# Remodelling an antibody interface with β-L-arabinobiosidase

The starting design was an antibody Fv modelled against β-L-arabinobiosidase (HypBA2) from Bifidobacterium longum subsp. longum.

Target sequence: TNVDSASKSTTNVAKDADVTGTTYAEKDTNYPAKNAVDGKTVMESFWGTKGSENKTDTLNIKFKDGKQKIDDIRLYFYQSSSSQTISGYAEPANYKLEYQKDDGTWAPIADQVRTPNYAGANYNRIQFTPVETTTIRVTFTPQAGMAVGVKEIEAYNT

Starting design: VH: QVQLVQSGAEVKKPGASVKVSCKAFGYTFTGHYLHWVRQAPGQGLEWVGWINPNSGDTNYAQKFQGRVTMTRDTSISTAYMELSRLRSDDTAVYYCARVRWGYDAFDIWGQGTMVTVSS VL: DIQMTQSPSSVSASVGDRVTIACRASQSISSYLNWYQQRPGKAPQLLIYAASSLQSGVPSRFSGSGSGTDFTLTINSLQPEDFATYYCQQSYYFPWTFGGGTKLEIK

Backbone model:
């Protein structure tokens, strides 16, 4: 099978990814890291950093099918509202996207076009010059007094 | 043409305040954070802070916390930096610079505004 | 705060020479290292972002390398317009911090 053909179109290669290496992603919390890659963008399924004492937290995404060509990442944040029972969450003040090179070192994903340019409260689309990698990671700086909730991260070759 | 155009040079006495403006041309003002960086004569570059022009949210270096205020007027695509309780060591060229998220670098710089603080 | 140490602080070179400028971060900044050129009396201009990516419009004689804590800017076959001050800058953690600069002078 041609890898380029299999990676194009609407296939989300981040679905069911290995999230080992995610900081503050305790598997015994109500909001574990696996929630960010379960294919659900609804509010009941998110990875949450509430209670973290880290200045930043990193979501680590190792693709289940190995090396993938990607050029499009979608991030969905959870934001608390007065009508919700889950409080203290807002979109991050900043997020950094990196991919793992073949030598195991990390590099920023270059030439990003973000929609919106700053972290949006829910949906964020990041398009970029294609990279081939087994693993991406996203490092979040929270807003003061808030935690970060990630409902889903998706990765595509479009 | 994408550019940032800053207000003219200022001469101030210690204890006064200064407000420097930075007007954006050629791009969507609210789509990029603006940062302020200063450079004392003959010295290197020092980060002051940023403003998100869309929300008005700011982040200041600890050194300037309590003395700097960054604001913007989206109707005229203009950002402002006000520095209060000026001291002689605030003498510097003050730059605004655009950041494009993703590679987190200053891709467009204003021409700089010289602020001289002397008694 | 992350300290950025640049070396050398100045270098004297001739047109056509190859120059290497080093930048070291006090802790890992991944590849979030940018290089700027500043000519006398002018604002800085972006040369290299993400450690090794060349900004649009920058001549190919400029290159960057490194990751983690150790980074290098290389200028091949110096031209008269390359005599300027060069700054590295980390953008991994706020506050973003700059190296002390390297002044490149004509020999």
């Amino acid at each position: 099978t041609n890898v380029d053909s299999a990676s194009k179109s609407t296939t989300n290669v981040a679905k069911d990814a290995d999230v080992t290496g995610t900081t503050y992603a305790e598997k015994d919390t109500n909001y574990p890291a696996k929630n960010a890659v379960d294919g659900k963008t609804v509010m009941e399924s998110f990875w949450g950093t509430k209670g973290s004492e880290n200045k930043t937290d990193t979501l680590n995404i190792k693709f289940k099918d190995g090396k993938q060509k990607i050029d499009d990442i979608r991030l969905y944040f959870y934001q608390s509202s007065s009508s919700q029972t889950i409080s203290g969450y807002a979109e991050p003040a900043n997020y950094k996207l990196e991919y793992q090179k073949d030598d195991g070192t990390w590099a920023p994903i270059a030439d990003q076009v973000r929609t919106p340019n700053y972290a949006g409260a829910n949906y964020n689309r990041i398009q970029f010059t294609p990279v081939e990698t087994t693993t991406i990671r996203v490092t979040f700086t929270p807003q003061a007094g808030m935690a970060v909730g990630v409902k889903e991260i998706e990765a595509y070759n479009t | 043409q994408v550019q940032l155009v800053q207000s003219g040079a200022e001469v101030k006495k210690p204890g006064a305040s200064v407000k420097v403006s930075c007007k954006a041309f050629g791009y969507t003002f609210t789509g990029h954070y603006l940062h302020w960086v200063r450079q004392a004569p003959g010295q290197g570059l020092e980060w002051v802070g940023w403003i998100n022009p869309n929300s008005g949210d700011t982040n200041y270096a600890q050194k300037f916390q309590g003395r700097v205020t960054m604001t913007r007027d989206t109707s005229i695509s203009t950002a402002y930096m006000e520095l209060s309780r000026l001291r002689s060591d605030d003498t510097a060229v003050y730059y605004c610079a655009r950041v494009r998220w993703g590679y987190d670098a200053f891709d467009i710089w204003g021409q700089g505004t010289m602020v001289t603080v002397s008694s | 705060d992350i300290q950025m140490t640049q070396s050398p602080s100045s270098v004297s070179a001739s047109v056509g020479d190859r120059v290497t400028i080093a930048c070291r971060a006090s802790q890992s900044i991944s590849s979030y290292l940018n290089w700027y050129q500043q000519r006398p009396g002018k604002a800085p201009q972006l040369l290299i972002y993400a450690a090794s990516s060349l900004q649009s419009g920058v001549p190919s004689r400029f290159s960057g390398s490194g990751s983690g804590t150790d980074f290098t800017l290389t200028i091949n076959s110096l031209q008269p317009e390359d005599f300027a001050t060069y700054y590295c800058q980390q953008s991994y953690y706020f506050p973003w911090t700059f190296g002390g600069g390297t002044k490149l002078e004509i020999k």

HC and LC mark the binder's heavy and light chains, each numbered sequentially. All structures and changes in binding were computed, not measured.

The light chain lay across the target's strands, with LC Tyr32 against target Lys96, Glu98 and Pro108. The heavy chain met a target loop at Asn117 and Tyr118, and HC Asp104 formed a salt bridge with target Lys96. This Fv was the first template, meaning the best design so far.

## Design 1

Lysine was put in place of HC Arg100 and threonine in place of LC Phe94. Neither original residue touched the target steadily. The bottom line was much poorer predicted binding, and the template was kept. No reliable pose emerged, so contacts could not explain the loss.

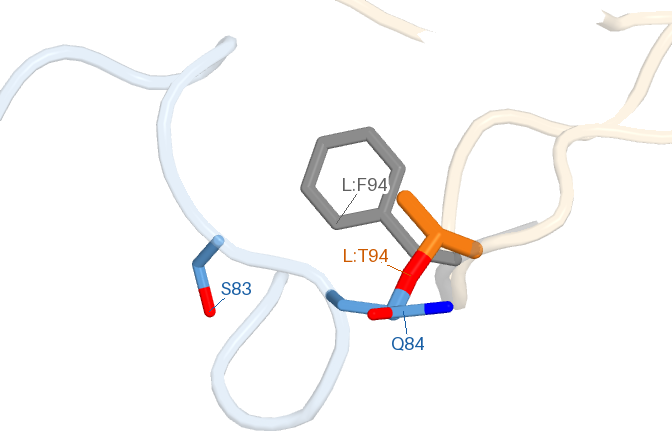
Threonine (orange) in place of LC Phe94 (gray, superimposed), with target Ser83 and Gln84 (blue). Dashes in these pictures mark polar contacts in a single prediction; the description keeps to bonds found in a majority of the models.

## Design 2

Tyrosines went in place of LC Phe94 and Trp96, both without steady target contacts. The modelled hold was neither clearly tighter nor looser, and the template was kept. Both tyrosines hydrogen-bonded to target Asn94, while LC Tyr94 also rested against target Thr141 and LC Tyr96 bonded to target Lys96. These bonds may only have repaid the cost of displacing water.

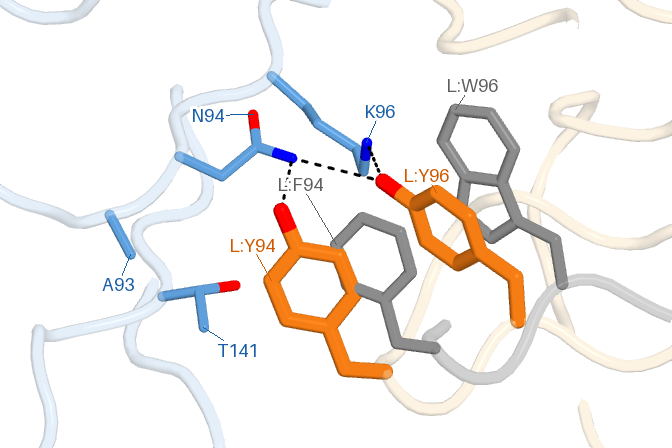
Tyrosines in place of LC Phe94 and Trp96, with target Asn94, Lys96 and Thr141.

## Design 3

Glycine went in place of LC Ala50, and threonines in place of LC Ser53 and Phe94. Only the alanine had a steady partner, target Pro108. Binding was predicted to be far poorer, and the substitutions were dropped. The Fv could not be placed with confidence, leaving the cause unclear.

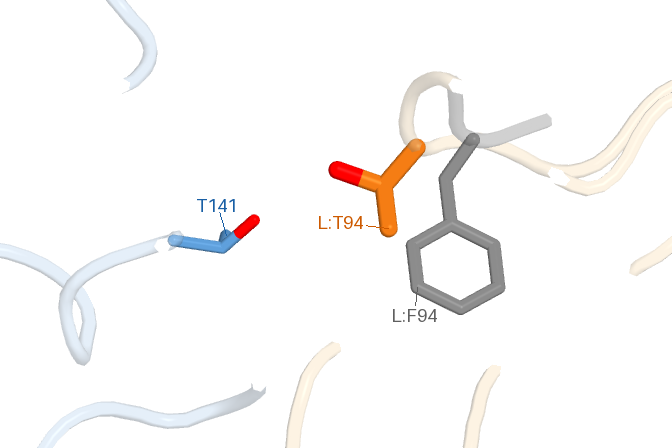
Threonine in place of LC Phe94, with target Thr141.

## Design 4

Asparagine went in place of LC Ser30, which hydrogen-bonded to target Glu98, and threonine in place of the noncontacting LC Phe94. Computed affinity declined sharply, and the template stood. With no dependable pose, the fate of that hydrogen bond was unknown.

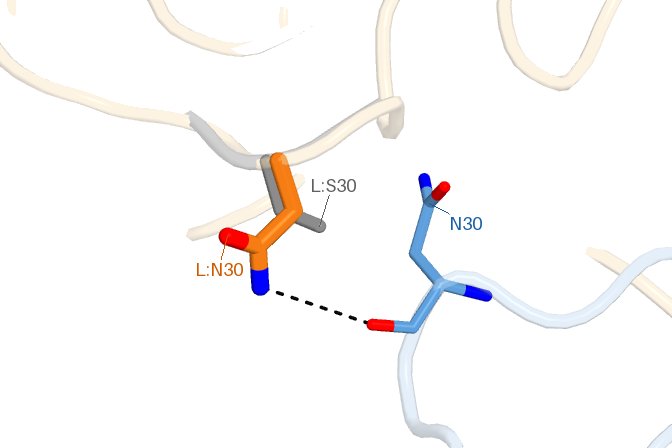
Asparagine in place of LC Ser30 (superimposed), with the target's own Asn30.

## Design 5

Threonine went in place of LC Phe94 and tyrosine in place of LC Trp96, neither previously in steady contact. Predicted affinity fell far below that of the template, which was retained. The pose was uncertain, but this design differed from Design 2 only at LC position 94, implicating threonine. An aromatic ring there may support the loop in a way that a small, β-branched side chain cannot.

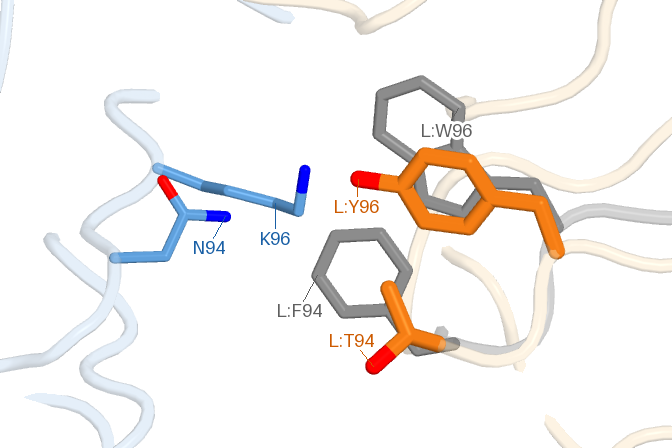
Threonine and tyrosine in place of LC Phe94 and Trp96, with target Asn94 and Lys96.

## Design 6

This design had proline in place of HC Arg100, glutamate in place of LC Gln27, arginine in place of LC Ser53 and tryptophan in place of LC Tyr92. Only the tyrosine had made steady contact, against target Lys96. The result was greatly improved predicted binding, and this became the template.

LC Trp92 spread across target Lys96, Glu98 and Thr139, and neighbouring LC Tyr93 settled against target Lys55. LC Glu27 grazed target Lys55, LC Arg53 grazed target Ala110 and Asp111, and the proline had no steady partner. The broader ring and complementary charges plausibly helped, although no substitution was tested alone.

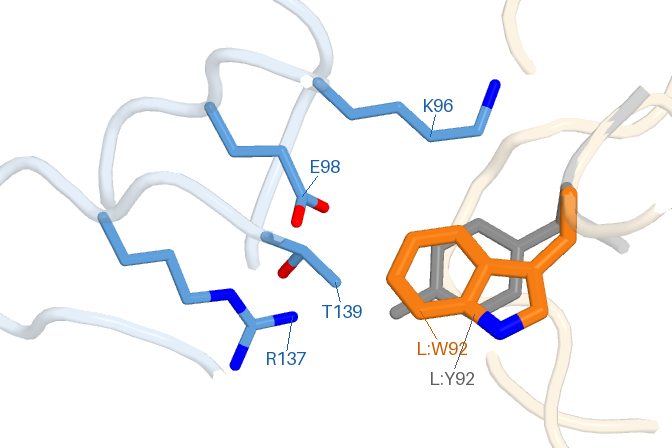
Tryptophan in place of LC Tyr92, with target Lys96, Glu98, Arg137 and Thr139.

## Design 7

Glutamine went in place of HC Gly31, which brushed target Asn117, and methionine in place of HC Tyr33, which lay against target Tyr118. Lysine went in place of LC Ser30, the partner of target Glu98, and glutamate in place of LC Arg53, near target Asp111. The modelled hold was much looser, and all were discarded.

The glutamine still only brushed its neighbour, the methionine and glutamate lacked steady contacts, and LC Lys30 sat close to target Arg137. Charge repulsion and lost aromatic packing were both likely contributors.

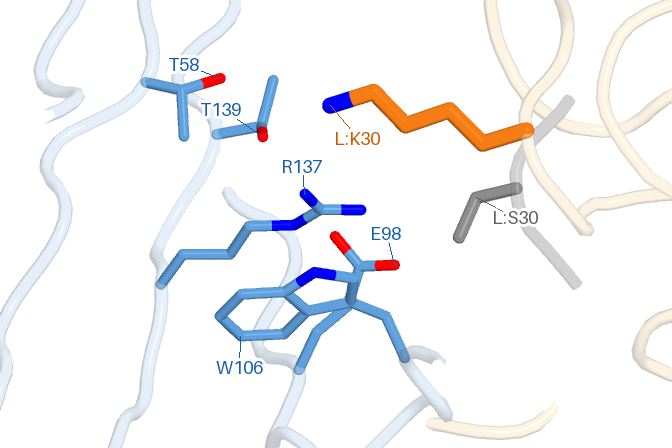
Lysine in place of LC Ser30, with target Glu98, Trp106 and Arg137.

## Design 8

The sole substitution was tyrosine in place of LC Phe94, which had no steady contact. Binding was expected to be comparable, and the template stood. The tyrosine just reached target Asn94, while HC Tyr33 and Asn52 lost their packing against target Tyr118. Either aromatic ring seemed acceptable at LC position 94.

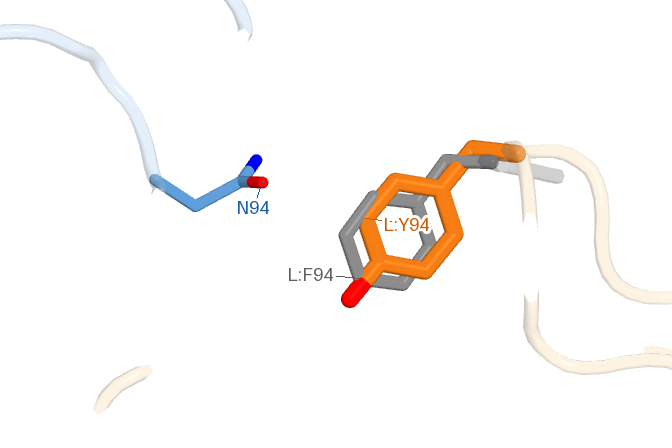
Tyrosine in place of LC Phe94, with target Asn94.

## Design 9

Arginine went in place of HC Pro100, and tyrosines in place of LC Phe94 and Trp96, all previously without steady contacts. Computed affinity held steady, and the template was kept.

LC Tyr94 bonded to target Asn94 and lay against target Thr141, and the heavy chain gained contacts with target Ala93 and Tyr118. Light-chain contacts lost at target Trp106 and Pro108 may have offset these gains. The proline appeared dispensable.

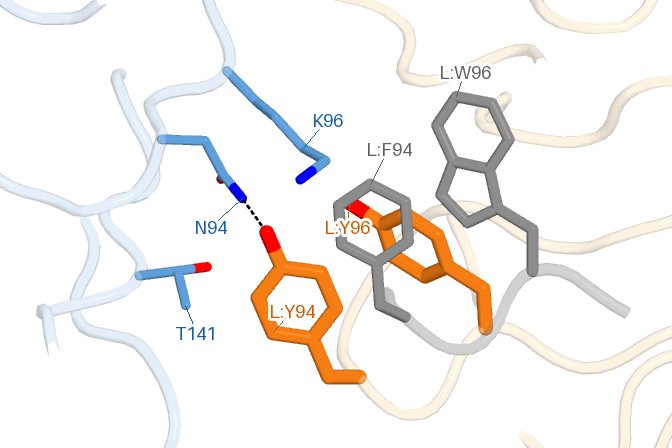
Tyrosines in place of LC Phe94 and Trp96, with target Asn94, Lys96 and Thr141.

## Design 10

Arginine went in place of HC Pro100, and tyrosines in place of LC Trp92 and Phe94. Only the tryptophan had steady contacts, covering target Lys96, Glu98 and Thr139. Predicted affinity fell steeply relative to the template, which remained.

No trustworthy pose was found. Because Design 9 had tolerated the other substitutions, losing the large tryptophan ring was the likeliest cause, although that design also differed at LC position 96.

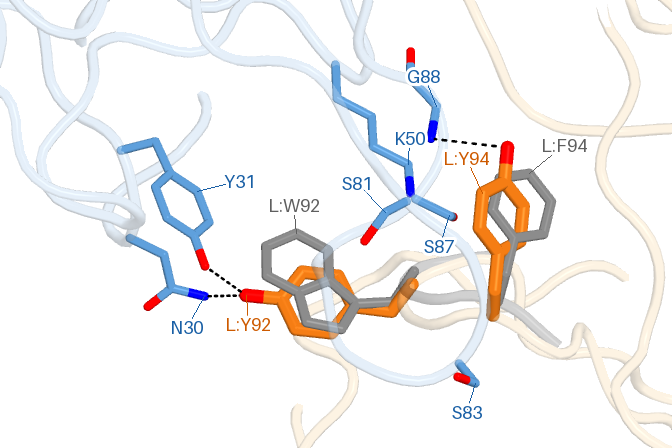
Tyrosines in place of LC Trp92 and Phe94 (superimposed), with target Tyr31, Lys50 and Ser83.

## Design 11

Asparagine went in place of HC Asp57, threonine in place of LC Tyr93, and tyrosines in place of HC Pro100, LC Phe94 and LC Trp96. Only LC Tyr93 had steady contacts, with target Lys55 and Thr56. The bottom line was improved predicted binding, making this the template.

HC Asn57 hydrogen-bonded to target Gln143. LC Tyr94 bonded to target Asn94 and, through its backbone, to target Lys55, perhaps given room by the smaller LC Thr93. That threonine and LC Tyr96 touched only lightly, and HC Tyr100 had no steady contact. HC Tyr33 and Trp50 engaged target Ala93, while the HC Asp104 salt bridge was lost. No single substitution could be credited.

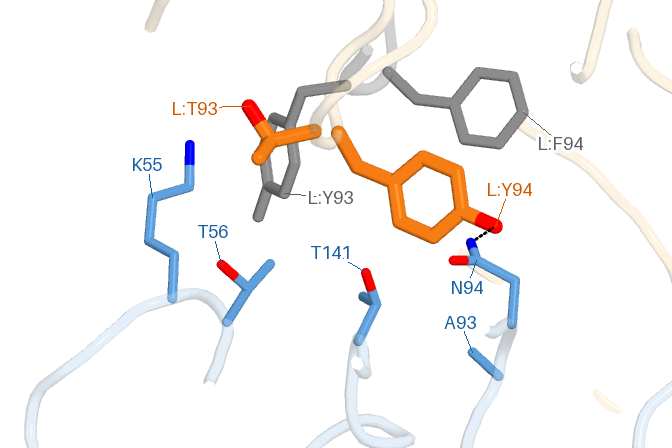
Threonine and tyrosine in place of LC Tyr93 and Phe94, with target Lys55, Thr56, Asn94 and Thr141.

## Design 12

Valine went in place of HC Asn57, the hydrogen-bond partner of target Gln143. The modelled hold was about as tight as before, and asparagine was retained. Valine, lacking a polar side chain, merely skimmed the glutamine. Either that bond mattered little, or new contacts with target Tyr118 and Pro108 compensated.

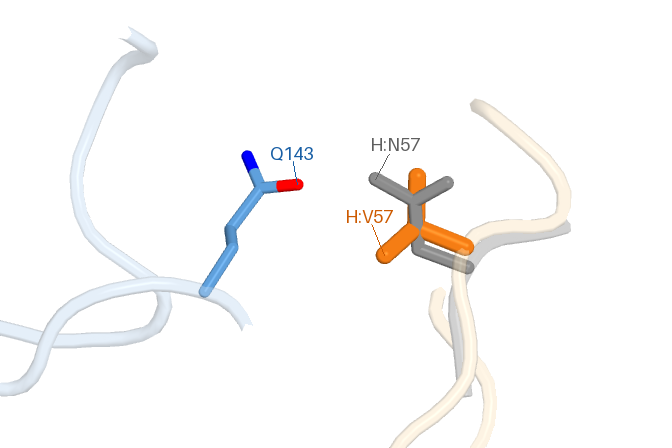
Valine in place of HC Asn57, with target Gln143.

## Design 13

Serine went in place of HC Gly31, whose backbone bonded to target Asn117, and histidine in place of HC Asn52, which grazed target Tyr118. Binding was predicted to be comparable, and the template stood.

The serine preserved the backbone bond, and the histidine packed against both target residues and hydrogen-bonded to target Asn117. Bonds lost elsewhere, to target Ala93, Tyr118 and Gln143, may have cancelled the benefit.

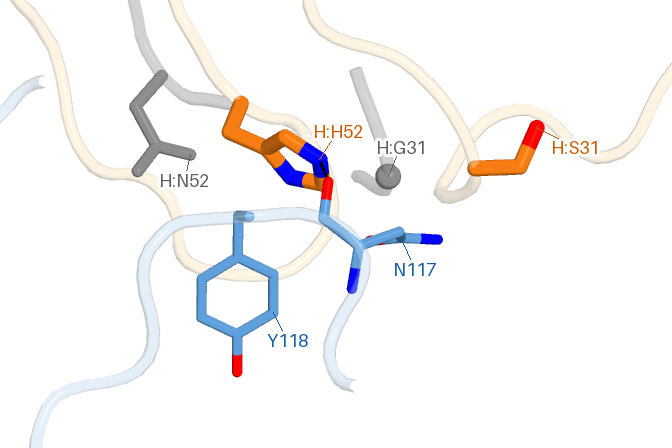
Serine and histidine in place of HC Gly31 and Asn52, with target Asn117 and Tyr118.

## Design 14

Isoleucine went in place of HC Val99, which lacked steady contacts, and histidine in place of HC Trp101, which rested on target Asn117. Computed affinity improved, and both substitutions were carried forward.

HC His101 lay against target Asn117 and Tyr118, while the isoleucine had no steady partner. HC Thr30, His32 and Tyr103 gained hydrogen bonds to target Tyr118, Asn117 and Gln112, respectively. The smaller ring may have let the loops settle closer, although the isoleucine could also have reshaped them.

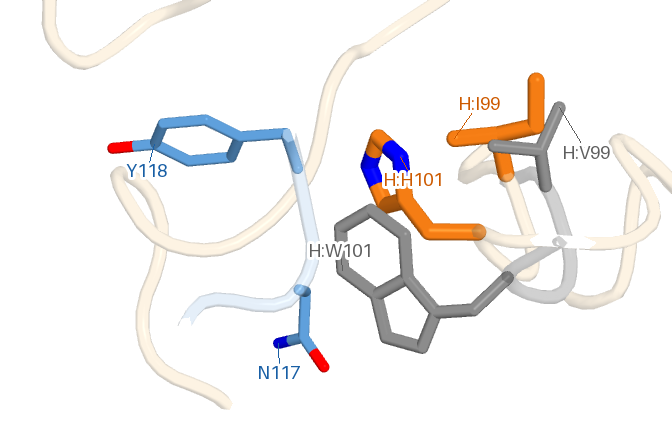
Isoleucine and histidine in place of HC Val99 and Trp101, with target Asn117 and Tyr118.

## The resulting interface

Design 14 was the best overall, with a confidently modelled interface and far better predicted binding than the start. It had acquired HC Asn57, Ile99, Tyr100 and His101, together with LC Glu27, Arg53, Trp92, Thr93, Tyr94 and Tyr96.

Final design: VH: QVQLVQSGAEVKKPGASVKVSCKAFGYTFTGHYLHWVRQAPGQGLEWVGWINPNSGNTNYAQKFQGRVTMTRDTSISTAYMELSRLRSDDTAVYYCARIYHGYDAFDIWGQGTMVTVSS VL: DIQMTQSPSSVSASVGDRVTIACRASESISSYLNWYQQRPGKAPQLLIYAASRLQSGVPSRFSGSGSGTDFTLTINSLQPEDFATYYCQQSWTYPYTFGGGTKLEIK

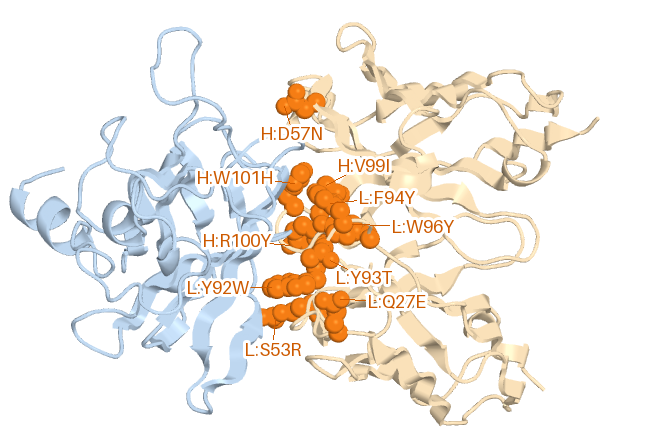
The whole complex, with the target pale blue, the binder pale orange and side chains changed from the start as orange spheres.

On the target's strands, the predictions favored broad aromatic side chains, LC Tyr32 and Trp92, around target Lys96, with acidic HC Asp104 meeting its charge and small, polar LC Ser30 bonding to target Glu98. At the target's Asn117–Tyr118 loop, they favored rings and hydrogen-bonding groups, supplied by HC His32, Tyr33, Asn54 and His101. HC Tyr103 added bonds to the target backbone, and LC position 94 accepted phenylalanine or tyrosine.

The clearest residue to avoid was threonine at LC position 94. Less directly, the predictions argued against shrinking LC Trp92, removing the ring of HC Tyr33, or placing like charges near target Arg137 and Asp111. Added hydrogen bonds alone did not reliably improve predicted binding.